The target was the UPF0102 protein SAMN02910406_01654 from Oscillospiraceae.

Target sequence: MQKKQNSRDIGEDYVCGYLRENGYEILERNFTVRGGEIDIIASQGNKIAFVEVKTRKVGALTTGESAITYTKKQRLIKTARVYLSKKNIKAFCRFDVAVVHHDGGKVVFFKYYRSAFDASSK

Starting nanobody sequence: QVQLVEYGGGSVQAGGYLRLSCVASGSTGYILRMGWYRQAPGKERELVASINVGGSTKYADSVKGRFTISRDNAKNTVYLQMNSLKPEDTAVYYCAARGIGGSSFDYWGQGTQVTVSS

Here is the predicted structure of the unmutated complex.
């Protein structure tokens, strides 16, 4: 009879709250197709932001957050193109990264990186 | 250059139902949210329901639990299922759409009359 939240839900919920407070409209969460997933899709102004959320629980941390690998970037780009096609959206897009650390169900560190990479990245 | 055309208005008895549809045509790739407004005689136009491309909905309190908005992205169409209709629902219903970069609804249909008699 109790609400369970895993580490990923805590991070994504926090990032969605941040985005809404900053004038974004959340279009979709956890968009998944064969070969890829996008955590949050949101609009701001004339752009669509595809957001990767990196969430870690405090207590067993390794050294810092790794940069998104080339392979992961390519999967995100391909998945974003599928989304735009399926929704018939013709808009400029960007790829953002949000980093969340939580402890005891509370967020203790947050950083948001606008335009962490673009679709032309190798 | 988006055109919106409403279908499905009419007259029903209280407790009845109607289903409205709105078909969008033109430059629809820039539409992120569609919805329905209504205006009864002597009243201001009010939001009834809206839905974005990802399926997120908003409803006026007066229609929650009775009306359901849905969309078909492939057909560029939104629907409003109106159940348990009351005389207070009598109004002209307008389809509306908001484009990317817009802060408000930019495109409007002609409206369709809904009349609920007691």
């Amino acid at each position: 009879m109790q609400k369970k939240q895993n580490s990923r839900d805590i991070g994504e919920d926090y990032v969605c709250g941040y985005l809404r407070e900053n004038g974004y409209e959340i279009l979709e969460r956890n968009f998944t197709v064969r070969g890829g997933e996008i955590d949050i899709i949101a609009s701001q102004g004339n752009k669509i932001a595809f957001v990767e959320v990196k969430t870690r629980k405090v207590g067993a941390l390794t050294t810092g957050e790794s940069a998104i690998t080339y392979t992961k970037k390519q999967r995100l780009i391909k998945t974003a193109r599928v989304y735009l096609s399926k929704k018939n959206i013709k808009a400029f897009c960007r790829f953002d990264v949000a980093v969340v650390h939580h402890d005891g169900g509370k967020v203790v560190f947050f950083k948001y990186y606008r335009s962490a990479f673009d679709a032309s990245s190798k | 250059q988006v055109q919106l055309v409403e279908y499905g208005g009419g007259s029903v008895q209280a407790g009845g139902y109607l289903r409205l549809s709105c078909v969008a045509s033109g430059s629809t790739g820039y539409i992120l949210r569609m919805g329905w407004y209504r205006q009864a005689p002597g009243k201001e136009r009010e939001l009834v329901a809206s839905i974005n491309v990802g399926g997120s909905t908003k409803y006026a309190d007066s229609v929650k639990g009775r009306f359901t908005i849905s969309r078909d992205n492939a057909k560029n169409t939104v629907y409003l299922q109106m159940n348990s209709l009351k005389p207070e629902d009598t109004a002209v219903y307008y389809c509306a759409a908001r484009g990317i970069g817009g802060s408000s609804f930019d495109y409007w249909g002609q409206g369709t009359q809904v009349t609920v008699s007691s």

All structures and binding effects described here were predicted by computation, and none was measured.

In the first step, modelling phenylalanine in place of Tyr30, in the binder's CDR1, suggested essentially unchanged binding. Either ring rested against the target's Lys90, so the hydroxyl seemed dispensable. The starting design remained the reference, the best design so far and the basis for the next mutation.

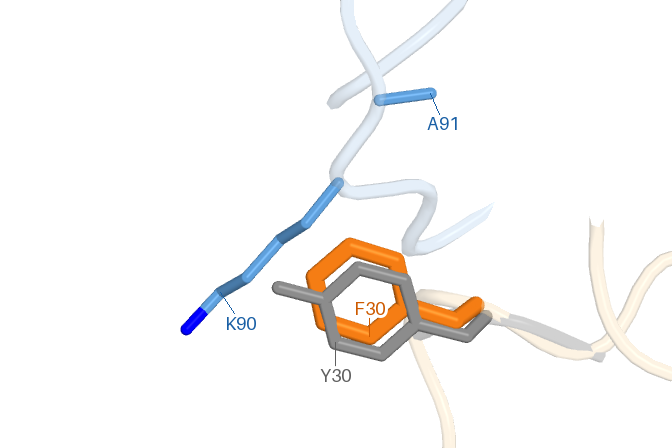
Phenylalanine (orange) in place of Tyr30 (gray), with target Lys90 and Ala91 (blue). Dashes in these pictures mark polar contacts in a single prediction; the discussion ignores those that don't recur across predictions.

Predicted binding with alanine in place of Gly54 and tyrosine in place of Ile100 trailed the reference by far. In CDR2, Gly54 had grazed target Leu27, Glu28 and Lys87, while Ile100 in CDR3 had lain against target Asn46, Lys47 and Ile48. The variant could not be placed reliably, leaving the cause open.

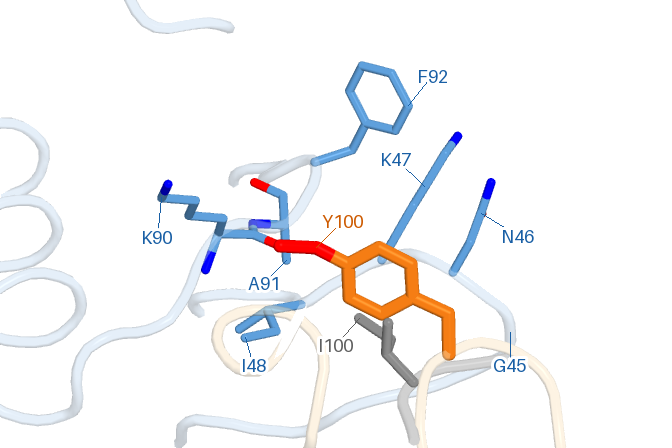
Tyrosine in place of Ile100, near target Asn46, Lys47, Ile48 and Ala91.

Next came arginine in place of Tyr30 and isoleucine in place of Gly54. Predicted affinity was greatly lowered, and no dependable complex emerged. Arginine may have been repelled by the target's Lys90, or isoleucine may have crowded the space that glycine had occupied.

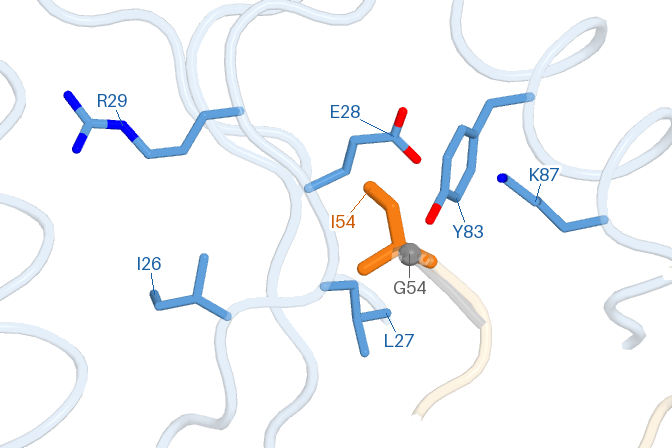
Isoleucine in place of Gly54, overlaid on the reference pose near target Leu27, Glu28 and Lys87.

Introducing serine in place of Thr28 and leucine in place of Asn52 was predicted to lower binding sharply. Thr28 had only brushed target Asn88, but Asn52 had hydrogen-bonded to target Glu25 and the backbone of Ile26. A leucine side chain can make neither bond, so it was the likelier cause, though no trustworthy pose was available to check.

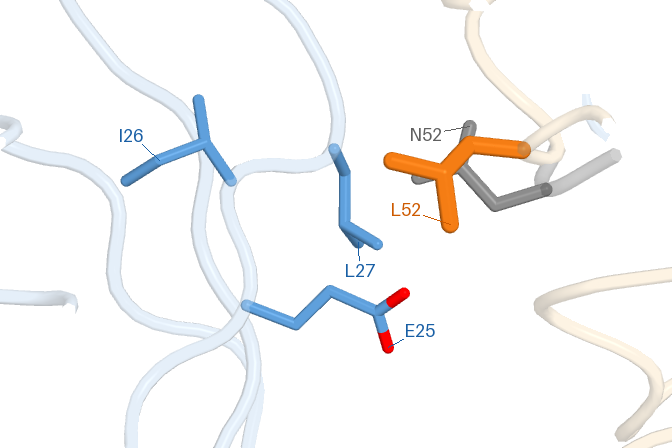
Leucine in place of Asn52, with target Glu25, Ile26 and Leu27.

With valine in place of Tyr30, computed affinity was compromised, and the binder's placement became uncertain. Since phenylalanine had been tolerated, a short, branched side chain was probably a poor substitute for a flat ring along the target's Lys90.

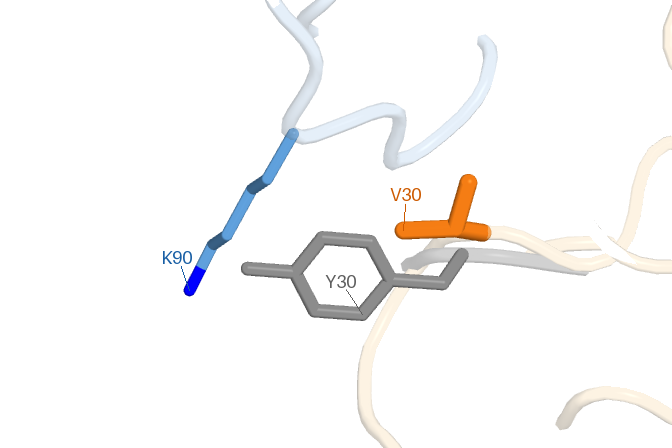
Valine in place of Tyr30, beside target Lys90.

The binder with proline in place of Gly54 and glutamate in place of Gly101 was modelled to grip far less tightly and had no reliable pose. Gly101 had formed a backbone hydrogen bond with the target's Gly45. Glycine allows backbone shapes that other residues resist, so either mutation could have distorted its loop.

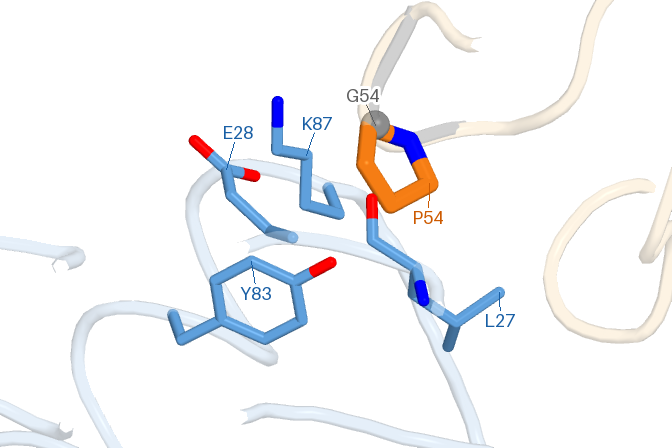
Proline in place of Gly54, overlaid on the reference pose near target Leu27, Glu28, Tyr83 and Lys87.

Evaluating methionine in place of Gly29 suggested poorer predicted binding. The backbone of Gly29 had hydrogen-bonded to that of target Lys90. A long side chain may have hindered so close an approach, although the variant's position was too uncertain to tell.

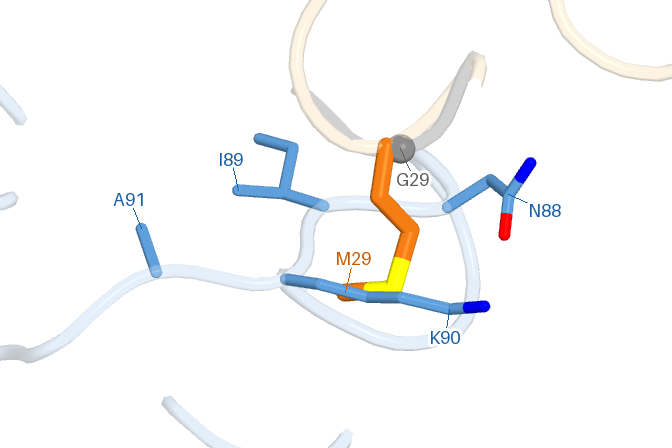
Methionine in place of Gly29, overlaid on the reference pose near target Asn88, Ile89 and Lys90.

Expected binding with histidine in place of Tyr30 resembled that of the reference, which was retained. Histidine only skimmed target Lys90, while the binder's Leu32 gained contact with target Ile48. Position 30 thus seemed to accept various aromatic rings, even one making lighter contact.

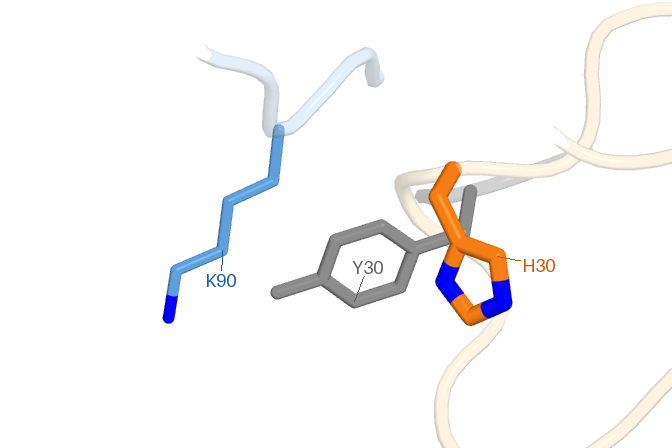
Histidine in place of Tyr30, beside target Lys90.

The following step put methionine in place of Ser56 and serine in place of Gly102. Predicted affinity was raised, and this variant became the reference. Ser56 had made no lasting contact, whereas methionine reached the target's Ile26 and Leu27, and the binder's Leu32 also met target Ile48. Position 102 had no steady partner before or after. Added hydrophobic packing was a plausible explanation, but the two mutations were not separated.

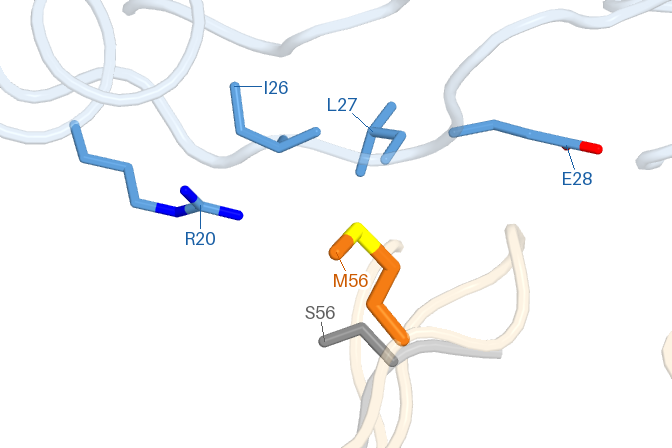
Methionine in place of Ser56, near target Ile26 and Leu27.

Introducing alanine in place of Gly54 and tyrosine in place of Ile100 into this new reference lowered predicted binding severely, again without a credible pose. Gly54 had sat close to target Leu27, Glu28, Tyr83 and Lys87, where even an added methyl group might not have fitted.

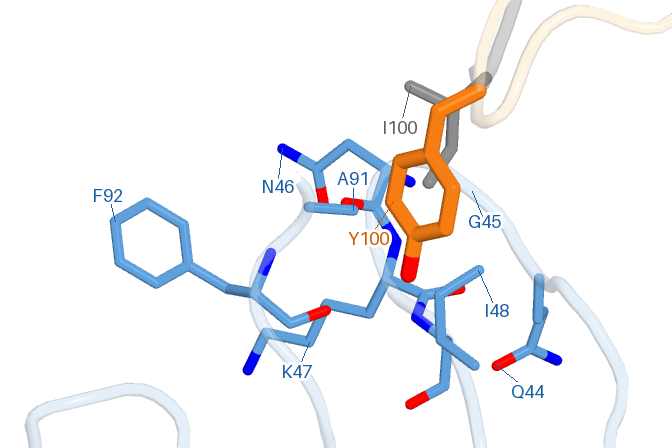
Tyrosine in place of Ile100, overlaid on the reference pose near target Asn46, Lys47 and Ile48.

For phenylalanine in place of Gly29 with glutamate in place of Gly54, modelled affinity was badly compromised. No convincing complex formed. Both glycines had lain near the target, so bulk beside its Lys90 or a negative charge near its Glu28 could have been responsible.

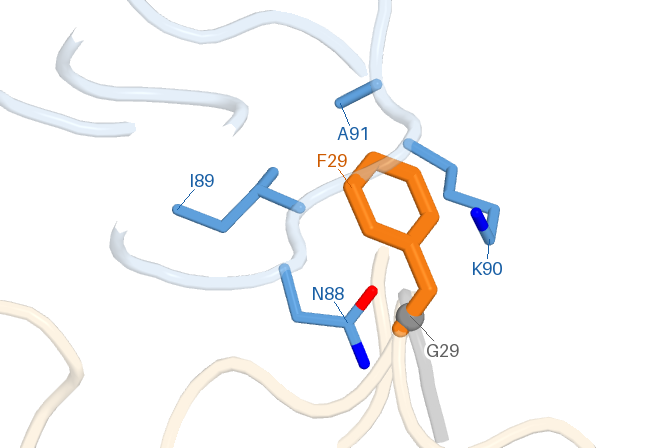
Phenylalanine in place of Gly29, overlaid on the reference pose near target Asn88, Ile89 and Lys90.

The form with tyrosine in place of Ile100 and serine in place of Asp106 was predicted to grip more tightly and became the reference. The ring kept contact with target Asn46 and Ile48, gave up Lys47, and reached Ser43, Ile89 and Ala91. The binder's Leu32 shifted from target Ile48 to Glu25 and Ser43, while position 106 made no stable contact in either form. This pointed to Ala54 as the trouble in the earlier tyrosine variants, though removing the charge of Asp106 may also have helped here.

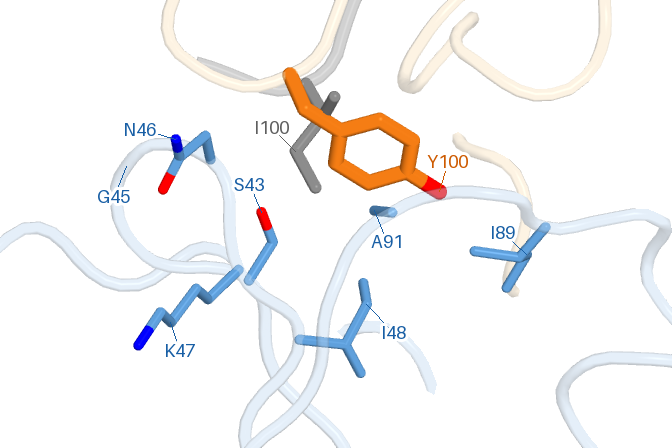
Tyrosine in place of Ile100, among target Ser43, Asn46, Ile48, Ile89 and Ala91.

Modelling phenylalanine in place of Tyr100 suggested better binding, and the mutation was carried forward. The ring touched the same target residues, while the binder's Tyr30 gained target Ala91 and its Val53 lost target Lys87. With Ile48, Ile89 and Ala91, this patch of the target was largely nonpolar and probably preferred a ring without a hydroxyl, which is costly to strip of water.

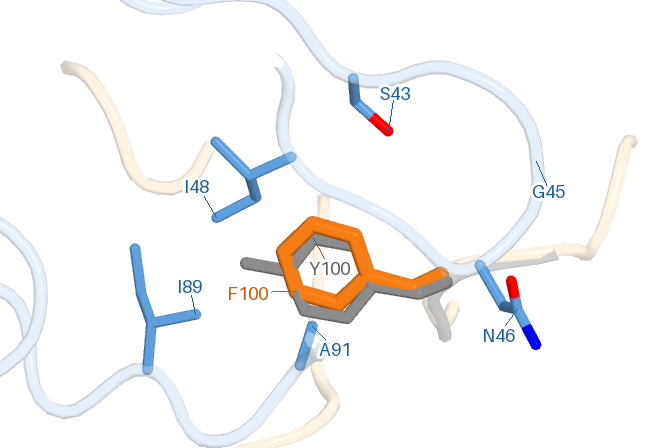
Phenylalanine in place of Tyr100, among target Ser43, Asn46, Ile48, Ile89 and Ala91.

Computed binding with isoleucine in place of Leu32 fell behind that of the reference. Leucine had leaned on target Glu25 and Ser43, whereas isoleucine touched Leu27 instead. The two side chains are equal in size, so the position of the branch apparently mattered.

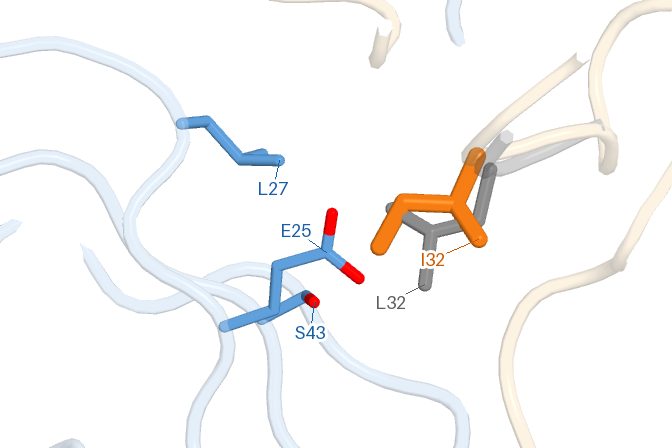
Isoleucine in place of Leu32, with target Glu25, Leu27 and Ser43.

Isoleucine in place of Leu32 was then paired with arginine in place of Gly99. Relative to the reference, predicted affinity was lowered. Isoleucine made the same exchange of contacts, and the binder's Tyr30 lost target Ala91. Arginine, like the glycine before it, found no steady partner and offered no evident compensation.

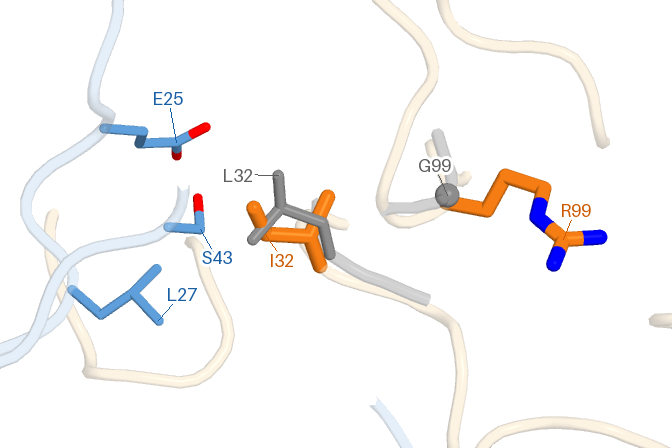
Isoleucine in place of Leu32 and arginine in place of Gly99, with target Glu25, Leu27 and Ser43.

Introducing alanine in place of Gly29 and leucine in place of Phe100 was expected to weaken binding greatly. Alanine preserved the backbone bond to target Lys90 and also packed against that residue. Leucine kept target Asn46 and Ala91 but lost Ser43, Ile48 and Ile89, and the contacts of the binder's Tyr30 and Leu32 shifted too. Loss of the ring looked the likelier cause, although alanine could not be cleared.

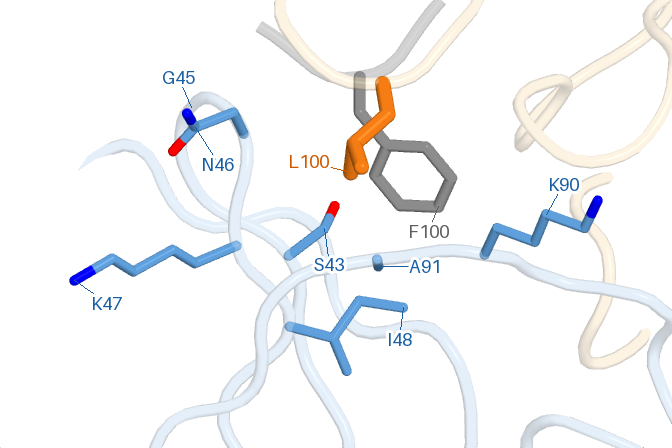
Leucine in place of Phe100, near target Ser43, Asn46, Ile48 and Ala91.

With threonine in place of Arg98, predicted affinity was compromised. This CDR3 arginine had formed a salt bridge with the target's Glu25. Short, neutral threonine made no persistent contact, suggesting that the position needed reach and positive charge.

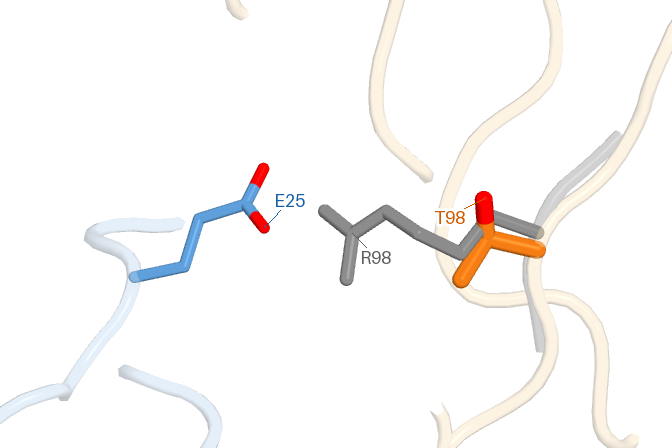
Threonine in place of Arg98, with target Glu25.

The binder carrying leucine in place of Gly101 was computed to hold the target far less tightly. Leucine touched target Asn46, but the backbone bond to target Gly45 disappeared. The binder's Phe100, Leu32 and Tyr30 lost contact with target Asn46, Ser43 and Ala91, respectively. The added side chain seemed to have unsettled CDR3 and its neighbours.

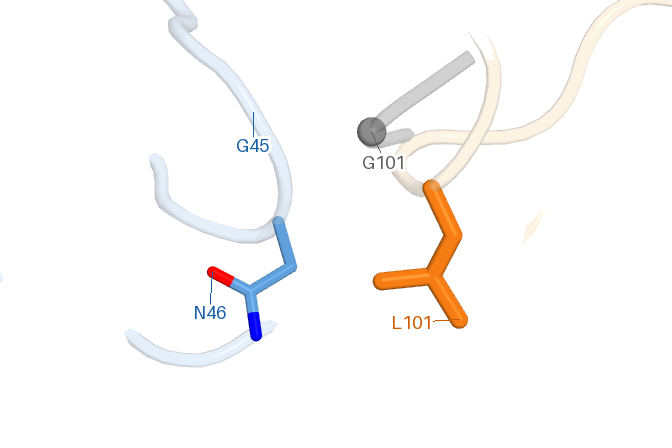
Leucine in place of Gly101, with target Gly45 and Asn46.

Predicted binding with valine in place of Met56 was similar to that of the reference, so methionine stayed. Both side chains lay against target Leu27, which suggested that a smaller hydrophobic residue was enough there.

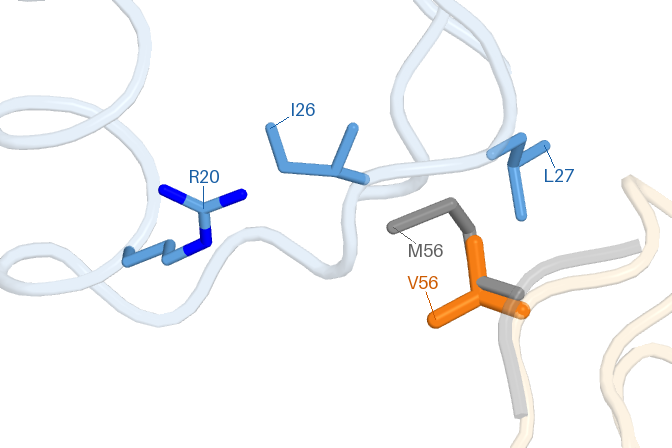
Valine in place of Met56, near target Arg20, Ile26 and Leu27.

The best design overall carried methionine in place of Ser56, phenylalanine in place of Ile100, and serine in place of both Gly102 and Asp106. It was predicted to bind far better than the starting nanobody, with a confidently modelled interface.

Final sequence: QVQLVEYGGGSVQAGGYLRLSCVASGSTGYILRMGWYRQAPGKERELVASINVGGMTKYADSVKGRFTISRDNAKNTVYLQMNSLKPEDTAVYYCAARGFGSSSFSYWGQGTQVTVSS

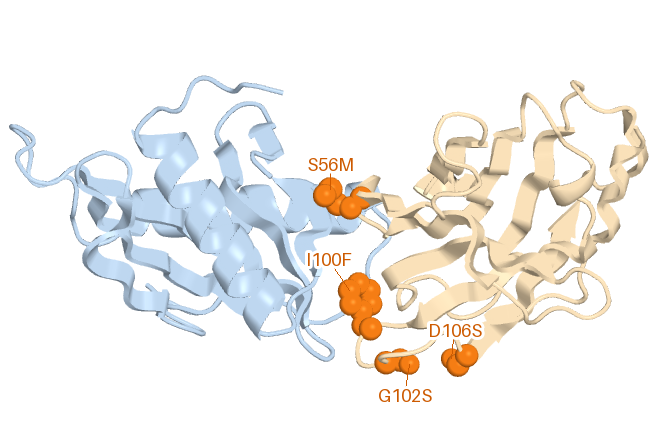
The final complex, with the target pale blue, the binder pale orange and the side chains that differ from the start as orange spheres.

Against this target, the predictions favored an aromatic ring at binder position 100, best of all phenylalanine, covering the target's Ile48, Ile89 and Ala91. They also favored a ring at position 30 beside target Lys90, leucine at 32, and hydrophobic residues against target Leu27, supplied by Val53 and by methionine or valine at 56. The polar side of the interface centred on target Glu25, which formed salt bridges with the binder's Arg33 and Arg98 and a hydrogen bond with its Asn52.

The predictions disfavored removing the polar groups at binder positions 52 and 98, trading the rings for aliphatic side chains, and adding bulk at Gly29 or Gly101, where the two backbones met. They also favored keeping Gly54, since every variant that replaced it fared far worse, although it was never mutated alone.